# Reshaping a nanobody against a Rhodopirellula thioredoxin

The starting design was a nanobody of 120 residues that lay across a helix and the neighbouring strands of a thioredoxin from Rhodopirellula.

Target sequence: MEEDKPLMVVVGAPWCPACETLKKTTIANMQNSGELDGVSVALVDRDAEPELAKTLMENEKMIPQIILYSKTEDGRWSRRKLTGYQPVQPVRSLIKRVTATLGRG

Starting nanobody: QVQLQESGGGLVQAGGSLRLSCAASGSTSNVVVIGWYRQAPGKEREQVAGILIAGGAAYADSVKGRFTISRDNDTVYLQMNSLKPEDTAVYYCAAYTFNARTMSIKPDYWGQGTQVTVSS

Predicted structure:
């Protein structure tokens, strides 16, 4: 059941150098190392999906944003966000906090 | 396959209130966002409000302070207060679903729409 897997949403735009660097270094490196194997990753282009992006960003305008969603054992949702370019360590820490508490659904 | 059914539309005087419901059924596990949209005759569809299944909401500037989106299980509500004639439109709900193969979130499912008419 994919419901138990955290969902990481990366909101950016192709004209945004920090967004492209985040995708091509931080996200790519973590995918290649297997650190994202337990995480569903979605990439959202703010200009191609403006209504979705507005809802995800909740009127915060800075990009990139990394938003991690997970459902805890008791059925509640957790949402955590990082704003701006991020190297691996902050993203790794975010995932570790969420996956250590991952529920069974 | 997600099915969405809107209800609660109707005719109301300016200043009045309506509450719209969007009931989601089917395979809803990949739904990330449910949004309310509206389309008046001759105008493009516009987002009115959206709610993350994980909690949190966003609103169009034209409705902030007057409309409230909320969720109870598989039903999303749009409470519309202080209605104005310019709020007259067909209101739709849409479900954004995650697709792991494409790594994308798309508004793949739409309701049939419910008419809201605000008379002056």
């Amino acid at each position: 059941m994919e419901e138990d897997k955290p969902l990481m949403v990366v909101v950016g735009a192709p004209w945004c150098p920090a967004c492209e660097t985040l995708k091509k270094t931080t996200i790519a490196n973590m995918q290649n190392s297997g650190e994202l194997d337990g995480v569903s990753v979605a990439l959202v282009d703010r200009d191609a999906e403006p209504e979705l992006a507005k809802t995800l960003m909740e009127n915060e305008k800075m990009i990139p944003q990394i938003i991690l969603y997970s459902k805890t054992e008791d059925g509640r949702w957790s949402r955590r966000k990082l704003t701006g370019y991020q190297p691996v360590q902050p993203v790794r820490s975010l995932i570790k906090r969420v996956t250590a508490t991952l529920g069974r659904g | 396959q997600v099915q969405l059914q809107e209800s609660g539309g109707g005719l109301v005087q300016a200043g009045g209130s309506l509450r719209l419901s969007c009931a989601a059924s089917g395979s809803t596990s990949n739904v990330v966002v449910i949004g309310w949209y509206r389309q008046a005759p001759g105008k493009e569809r516009e987002q009115v409000a959206g709610i993350l299944i994980a909690g949190g909401a966003a609103y169009a500037d034209s409705v902030k302070g007057r409309f409230t989106i909320s969720r109870d299980n598989d039903t999303v509500y749009l409470q519309m207060n202080s209605l104005k004639p310019e709020d007259t439109a067909v209101y739709y709900c849409a479900a954004y679903t995650f697709n792991a193969r494409t790594m994308s979130i798309k508004p793949d499912y739409w309701g049939q729409g419910t008419q809201v008419t605000v008379s002056s």

Every structure and binding outcome described here was computed, and none was measured. Numbering runs sequentially along each chain and follows no antibody scheme.

The binder's CDR2 rested against target Thr55, Leu56, Tyr69 and Trp77. Its CDR3 covered the strand from target Ser40 to Leu43 and reached target Leu52 on the helix, while framework residues met target Glu51. Each new design was made from the running best and compared with it. All mutations were in the binder.

## Val32 to Asn

The first design changed Val32, a CDR1 residue resting on target Leu7, to Asn. It was predicted to bind far worse. The model could not place it reliably, perhaps because a polar amide made a poor partner for leucine.

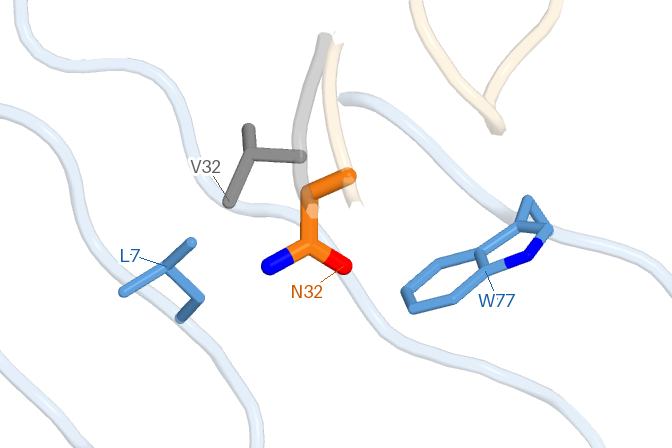
Val32 to Asn, laid onto the earlier pose near target Leu7 and Trp77, with the old side chain gray, the new one orange and target residues blue. Throughout, dashed lines are the polar contacts of just the one model drawn; the text follows the consensus of the predictions, so the two can differ.

## Ala57 to Pro

Ala57 in CDR2, which only grazed target Glu58, became Pro. By the model, this design was less likely to bind, and it was dropped. Proline found no steady contact, binder Leu52 left target Tyr69, and binder Lys64 approached the similarly charged target Lys54. The rigid ring may have shifted the loop.

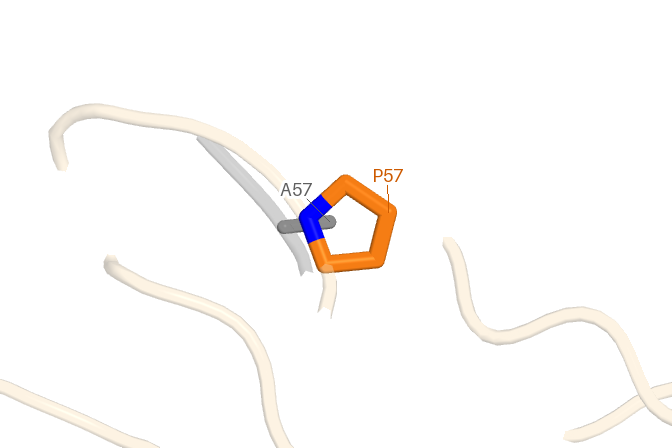
Ala57 to Pro, with no target residue near enough to draw.

## Tyr59 to Lys

Tyr59, which had a backbone hydrogen bond to target Lys54, was changed to Lys. Predicted binding hardly moved, so Tyr stayed. Lysine made no lasting contact, while binder Asn30 picked up target Met1. The original bond seemed dispensable.

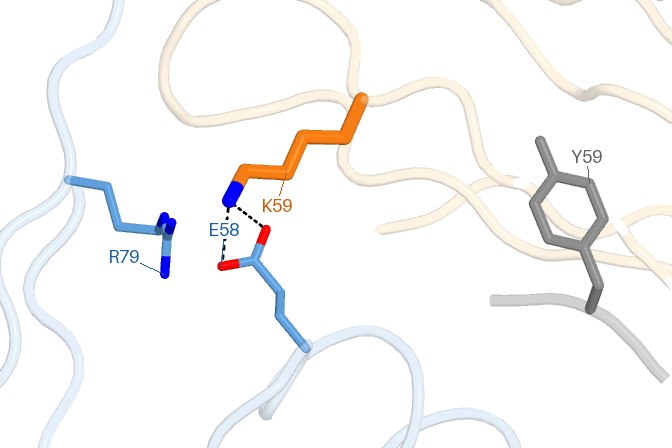
Tyr59 to Lys near target Glu58 and Arg79, with the old binder laid onto the new pose.

## Gly50 to Asn

Gly50 in CDR2 scarcely reached target Thr55, and it was replaced by Asn. This design was predicted to bind better and became the running best. The new side chain lay against that threonine and hydrogen-bonded to it, probably filling space that glycine had left empty.

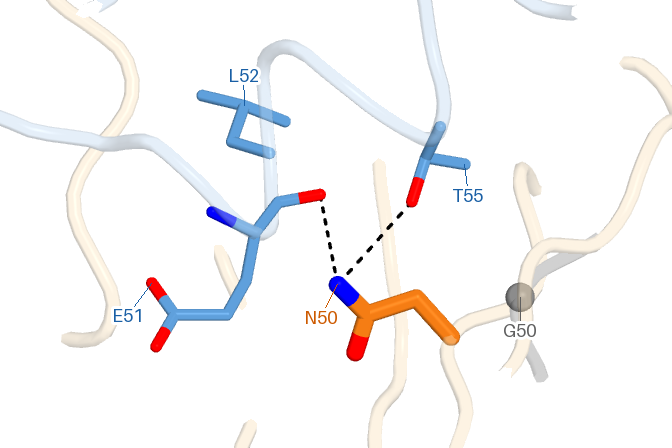
Gly50 to Asn beside target Glu51, Leu52 and Thr55.

## Leu52 to Trp

The binder's Leu52, in contact with target Thr55, Leu56 and Tyr69, became Trp. The model judged binding less likely, and Leu was retained. The indole reached target Leu7, Val9 and Leu52 but left Thr55, and binder Val32 lost target Leu7. The large ring apparently gained its contacts by displacing useful ones.

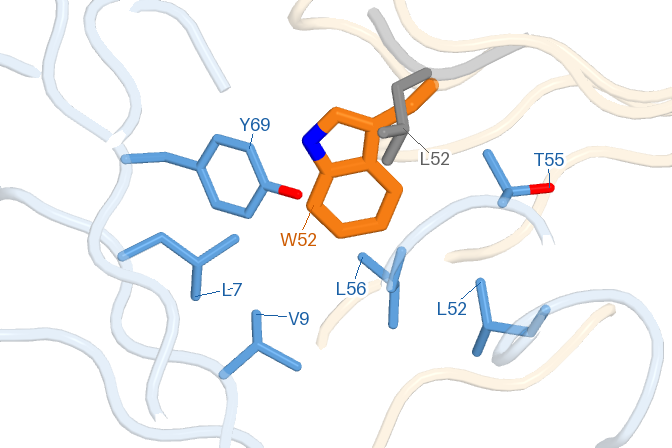
Leu52 to Trp among target Leu7, Val9, Leu52, Thr55, Leu56 and Tyr69.

## Phe98 to Ser

Phe98 in CDR3 covered target Leu7, Ser40, Val41 and Ala42. With Ser in its place, the design was far less likely to bind, by the model, and was discarded. No dependable pose emerged. A small hydroxyl side chain presumably could not replace the ring on this largely nonpolar patch.

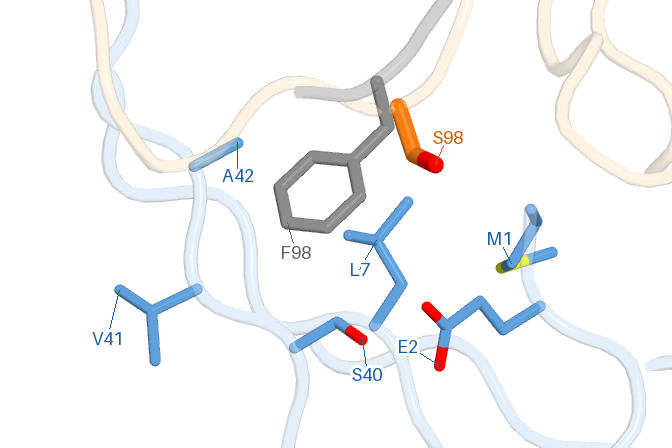
Phe98 to Ser, laid onto the earlier pose near target Leu7, Ser40, Val41 and Ala42.

## Ser29 to Leu

In the running best, Ser29 of CDR1 shared a main-chain hydrogen bond with target Met1. Changing it to Leu made predicted binding far worse, so Ser remained. Leucine leaned on target Glu3 instead, and binder Ala58 lost target Lys54. Trading a backbone bond for a greasy group beside an acid may have been costly.

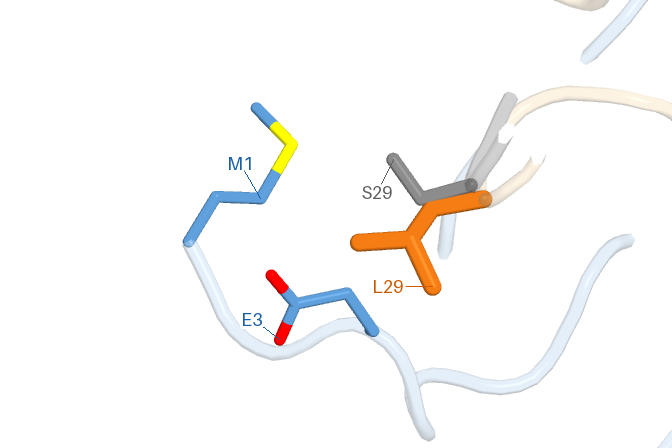
Ser29 to Leu with target Met1 and Glu3.

## Gly56 to Glu

Gly56 in CDR2, only brushing target Thr55, was changed to Glu. The result was more likely to bind, by the model, and took over as the running best. Glutamate formed a salt bridge with target Arg79 and a hydrogen bond with target Tyr69, while binder Ile53 settled against target Tyr69 and Trp77. These gains probably outweighed contacts lost by binder Leu52 and Ala58.

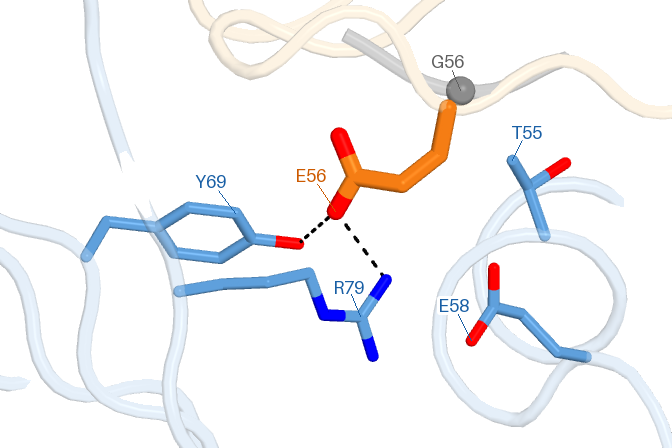
Gly56 to Glu with target Thr55, Glu58, Tyr69 and Arg79.

## Asn30 to Asp, Leu52 to Phe, Tyr59 to Trp and Tyr96 to Val

This design combined Asn30 to Asp, Leu52 to Phe, Tyr59 to Trp and Tyr96 to Val. In the binder, Asn30 had no steady partner, Leu52 touched target Thr55 and Leu56, Tyr59 bonded to target Lys54, and Tyr96 met target Leu52.

The combination was predicted to bind far worse and was set aside. Phe52 added target Tyr69 and Val96 kept its partner, while Asp30 and Trp59 only skimmed the target. Binder Ile105 slid from target Ala42 to Val44. No single mutation could be blamed.

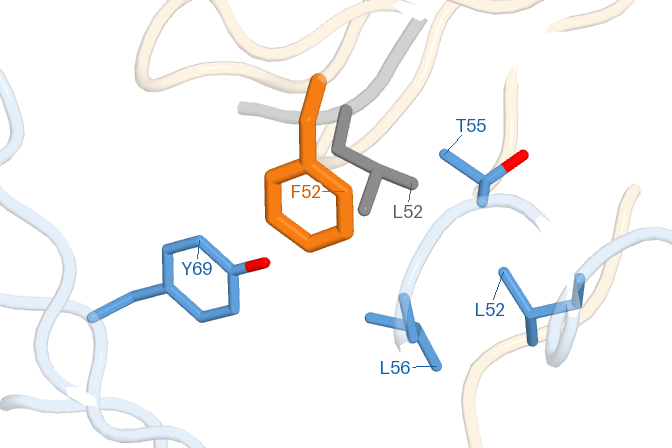
Leu52 to Phe with target Leu52, Thr55, Leu56 and Tyr69.

## Leu52 to Asn

Binder Leu52, still on target Thr55 and Leu56, next became Asn. Predicted binding was worse, and the running best stood. Asn52 hydrogen-bonded to target Tyr69, while binder Glu56 lost that tyrosine and sat near the negative target Glu58. The two binder side chains may have competed for one partner.

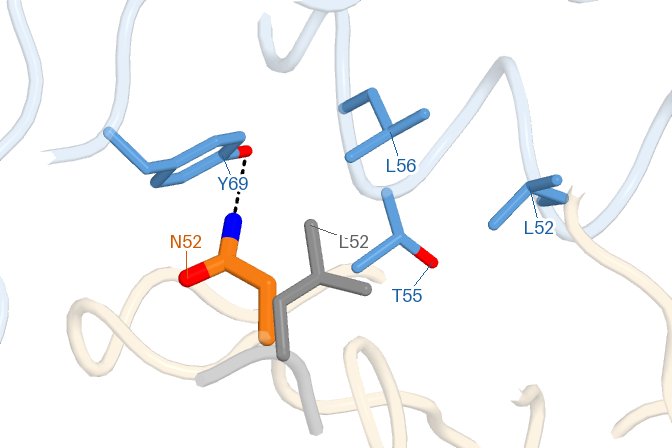
Leu52 to Asn with target Leu52, Thr55, Leu56 and Tyr69.

## Ile105 to Met

Ile105 in CDR3, seated on target Ala42 and Leu52, was swapped for Met. The model found this design far less likely to bind, so Ile was kept. Methionine held the same partners and added target Val9, so the contacts did not explain the drop. Isoleucine's stiffer, branched shape may have mattered.

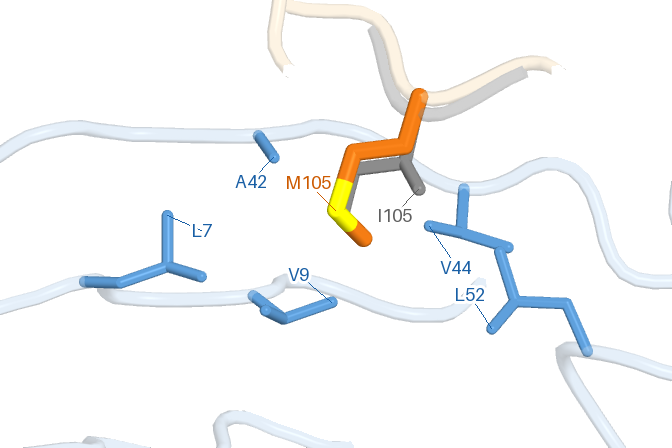
Ile105 to Met among target Leu7, Val9, Ala42, Val44 and Leu52.

## Asn50 to Gly

Asn50, nestled against target Thr55 and hydrogen-bonded to it, was returned to Gly. The reversal was predicted to bind far worse and was not adopted. Glycine hardly met the threonine, and binder Glu56 lost its salt bridge to target Arg79, suggesting that Asn50 also steadied the loop.

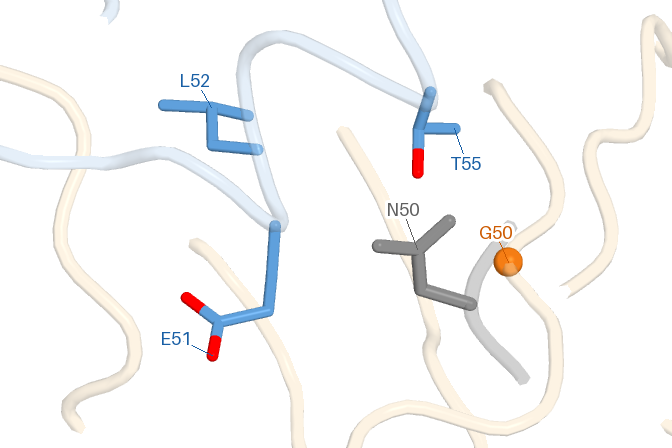
Asn50 to Gly beside target Glu51, Leu52 and Thr55.

## Glu56 to Thr

Glu56, the partner of target Tyr69 and Arg79, became Thr. Binding was far less likely, by the model, and the running best was unchanged. Threonine bonded to target Glu58 instead, and binder Ile53 came off target Tyr69. The short, neutral side chain apparently gave up glutamate's links without an adequate replacement.

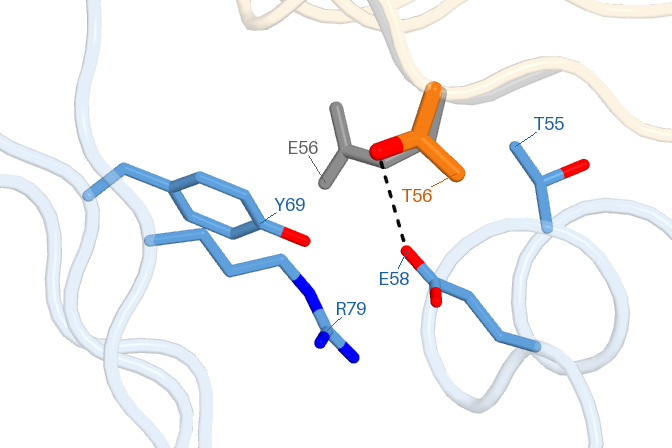
Glu56 to Thr with target Thr55, Glu58, Tyr69 and Arg79.

## Ala58 to Ser

Ala58, now lying against target Thr55, was changed to Ser. This design was predicted to bind about as well and was not carried forward. Serine kept the contact and added a hydrogen bond, which may only have repaid the cost of taking its hydroxyl out of water.

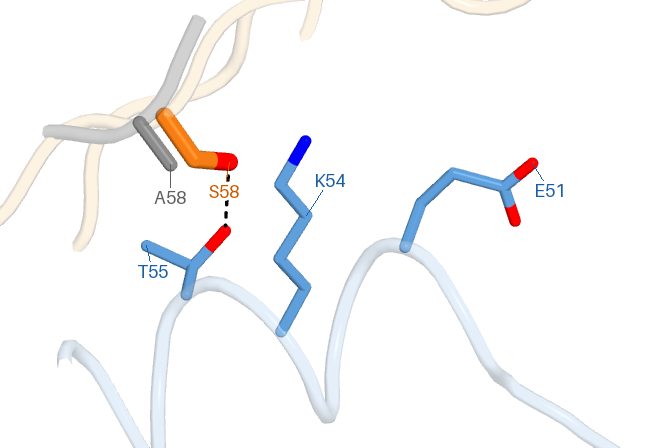
Ala58 to Ser with target Glu51, Lys54 and Thr55.

## Leu52 to Asn, Glu56 to Gly, Ala58 to Ser and Pro107 to Leu

Here Leu52 to Asn came with Glu56 to Gly, Ala58 to Ser and Pro107 to Leu. Beforehand, binder Leu52 touched target Thr55 and Leu56, Glu56 held target Tyr69 and Arg79, Ala58 met target Thr55, and Pro107 grazed target Glu49.

The design was predicted to bind better and became the running best. Asn52 now hydrogen-bonded to target Glu58, Tyr69 and the backbone of Thr55. Ser58 touched target Lys54 and bonded to Thr55, while Gly56 and Leu107 had little or no contact. Binder Tyr37 gained a bond to target Glu51, and binder Asn50 lost its bond to target Thr55 but stayed against it.

Asn52 alone had been unfavorable, so its surroundings mattered. Removing Glu56 plausibly freed it to reach these partners and avoided repulsion from target Glu58, although the gain could not be assigned to any one mutation.

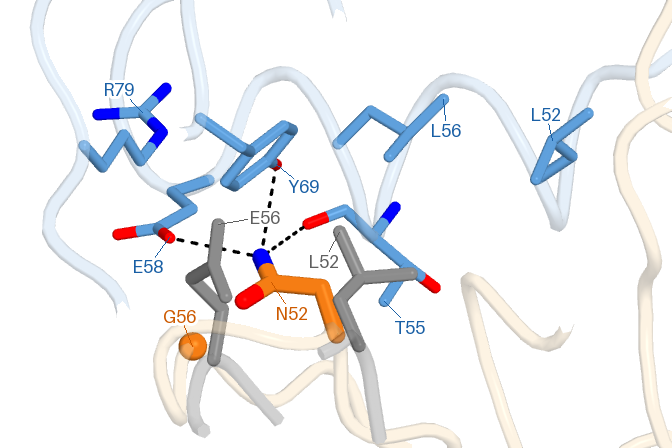
Leu52 to Asn and Glu56 to Gly with target Thr55, Leu56, Glu58, Tyr69 and Arg79.

## Asn50 to Arg, Ile51 to Gln, Ala54 to Phe and Ile105 to Leu

The next design joined Asn50 to Arg, Ile51 to Gln, Ala54 to Phe and Ile105 to Leu. Asn50 had rested on target Thr55, which Ile51 only brushed. Ala54 had touched target Tyr69 and Trp77, and Ile105 target Ala42 and Leu52.

By the model, it was far less likely to bind, and it went no further. Its placement was too uncertain to read contacts. Crowding by the larger Arg and Phe was one possible cause, but none was isolated.

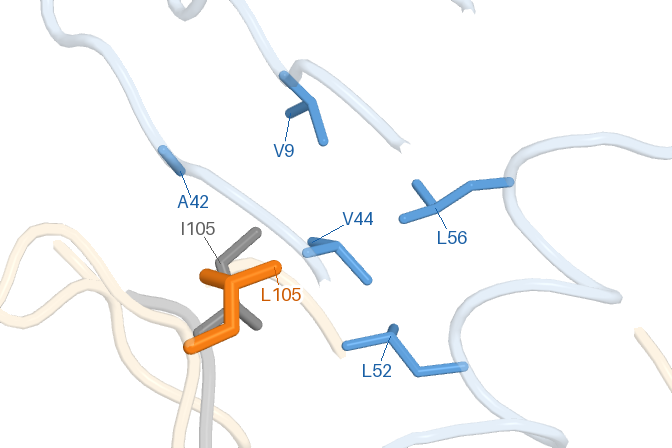
Ile105 to Leu with target Val9, Ala42, Val44, Leu52 and Leu56.

## Asn52 to Phe, Gly56 to Asn, Met103 to Trp and Ile105 to Val

Asn52 to Phe was tried with Gly56 to Asn, Met103 to Trp and Ile105 to Val. Asn52 had bonded to target Thr55, Glu58 and Tyr69, with Gly56 hardly engaged. Met103 had lain on target Val41 and Leu43, and Ile105 on target Ala42 and Leu52.

Predicted binding was far worse, and none of the mutations was kept. Phe52 touched target Leu56 and Tyr69 without hydrogen bonds, though Asn56 took over some of them. Trp103 kept the main-chain bond to target Leu43 and reached target Ile27 and Gln31. Val105 lost target Ala42, and CDR1 lost contacts too. Any of these changes might have contributed.

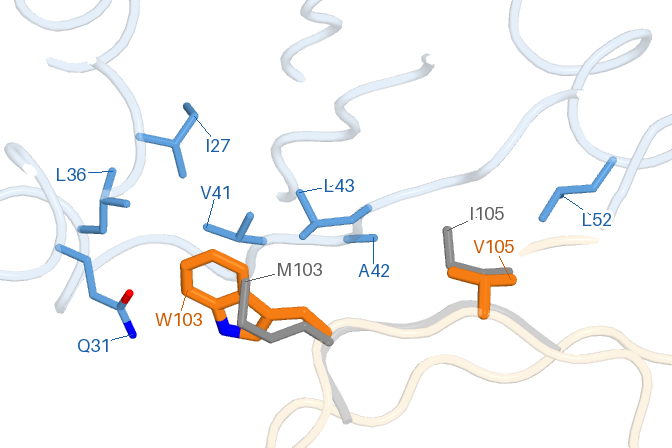
Met103 to Trp and Ile105 to Val with target Ile27, Gln31, Val41, Ala42, Leu43 and Leu52.

## Ser58 to Ala

Ser58, touching target Lys54 and bonded to target Thr55, went back to Ala. The model found binding about equally likely, and Ser stayed. Alanine touched both residues without the hydrogen bond, again suggesting that the hydroxyl added little.

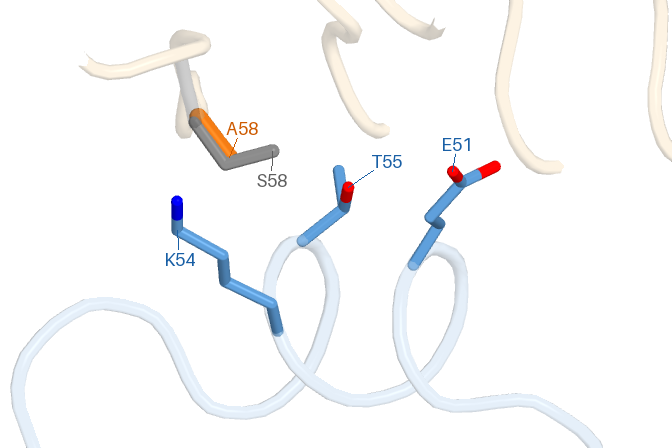
Ser58 to Ala with target Glu51, Lys54 and Thr55.

## Tyr96 to Phe

Tyr96 in CDR3, which leaned on target Leu52, became Phe. Predicted binding was essentially unchanged, so Tyr remained. Phenylalanine preserved the contact, which implied that the ring was sufficient.

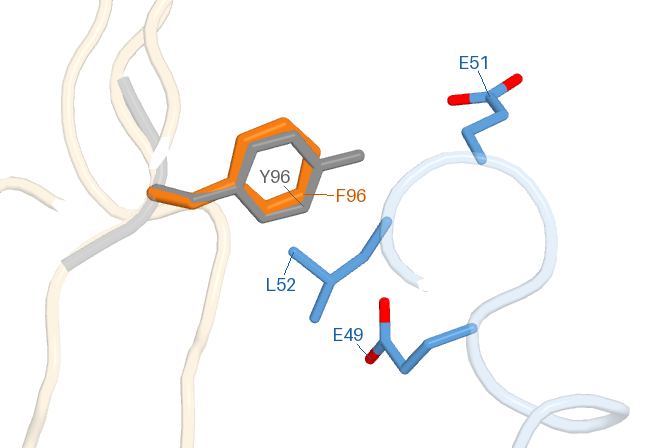
Tyr96 to Phe with target Glu49, Glu51 and Leu52.

## The resulting nanobody

The best design overall carried Gly50 to Asn, Leu52 to Asn, Ala58 to Ser and Pro107 to Leu, with position 56 back at Gly. It was predicted to bind far better than the start, and its interface was modelled with confidence.

Final sequence: QVQLQESGGGLVQAGGSLRLSCAASGSTSNVVVIGWYRQAPGKEREQVANINIAGGASYADSVKGRFTISRDNDTVYLQMNSLKPEDTAVYYCAAYTFNARTMSIKLDYWGQGTQVTVSS

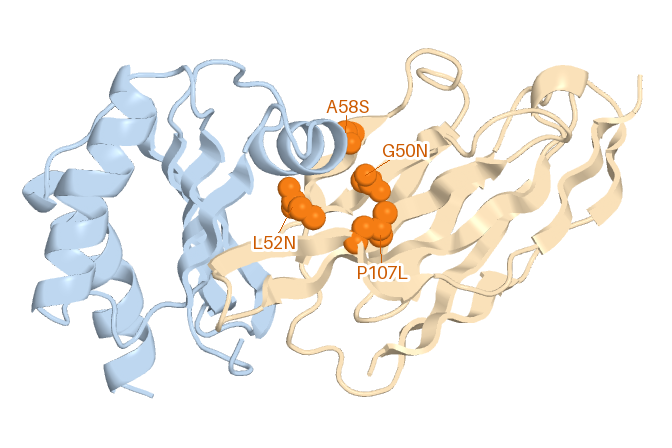
The whole final complex, with the target pale blue, the binder pale orange and side chains that differ from the start as orange spheres.

## What this target wanted from a binder

On the nonpolar surface around target Leu7, Ala42 and Leu52, the predictions favored closely fitting hydrophobic binder residues: Val32, Phe98, Ile105 and either Tyr or Phe at 96. Binder Met103 paired its backbone with target Leu43, though it was never varied alone, and binder Ser29 held target Met1.

Around target Thr55, Glu58 and Tyr69, they favored polar groups in CDR2. Binder Asn50 worked either with Leu52 and Glu56, which reached target Arg79, or with Asn52 and Gly56, as in the best design. Nearby, binder Ile53 and Ala54 covered target Tyr69 and Trp77. Binder position 58 accepted Ala or Ser, and 59 tolerated Lys.

The predictions argued against small polar residues at binder positions 32 and 98, and against Leu at 29, Trp at 52, Thr at 56, Met at 105, Pro at 57 and Asn52 alongside Glu56. Extra contacts alone did not ensure better predicted binding, because each side chain also had to suit its neighbours in the loop.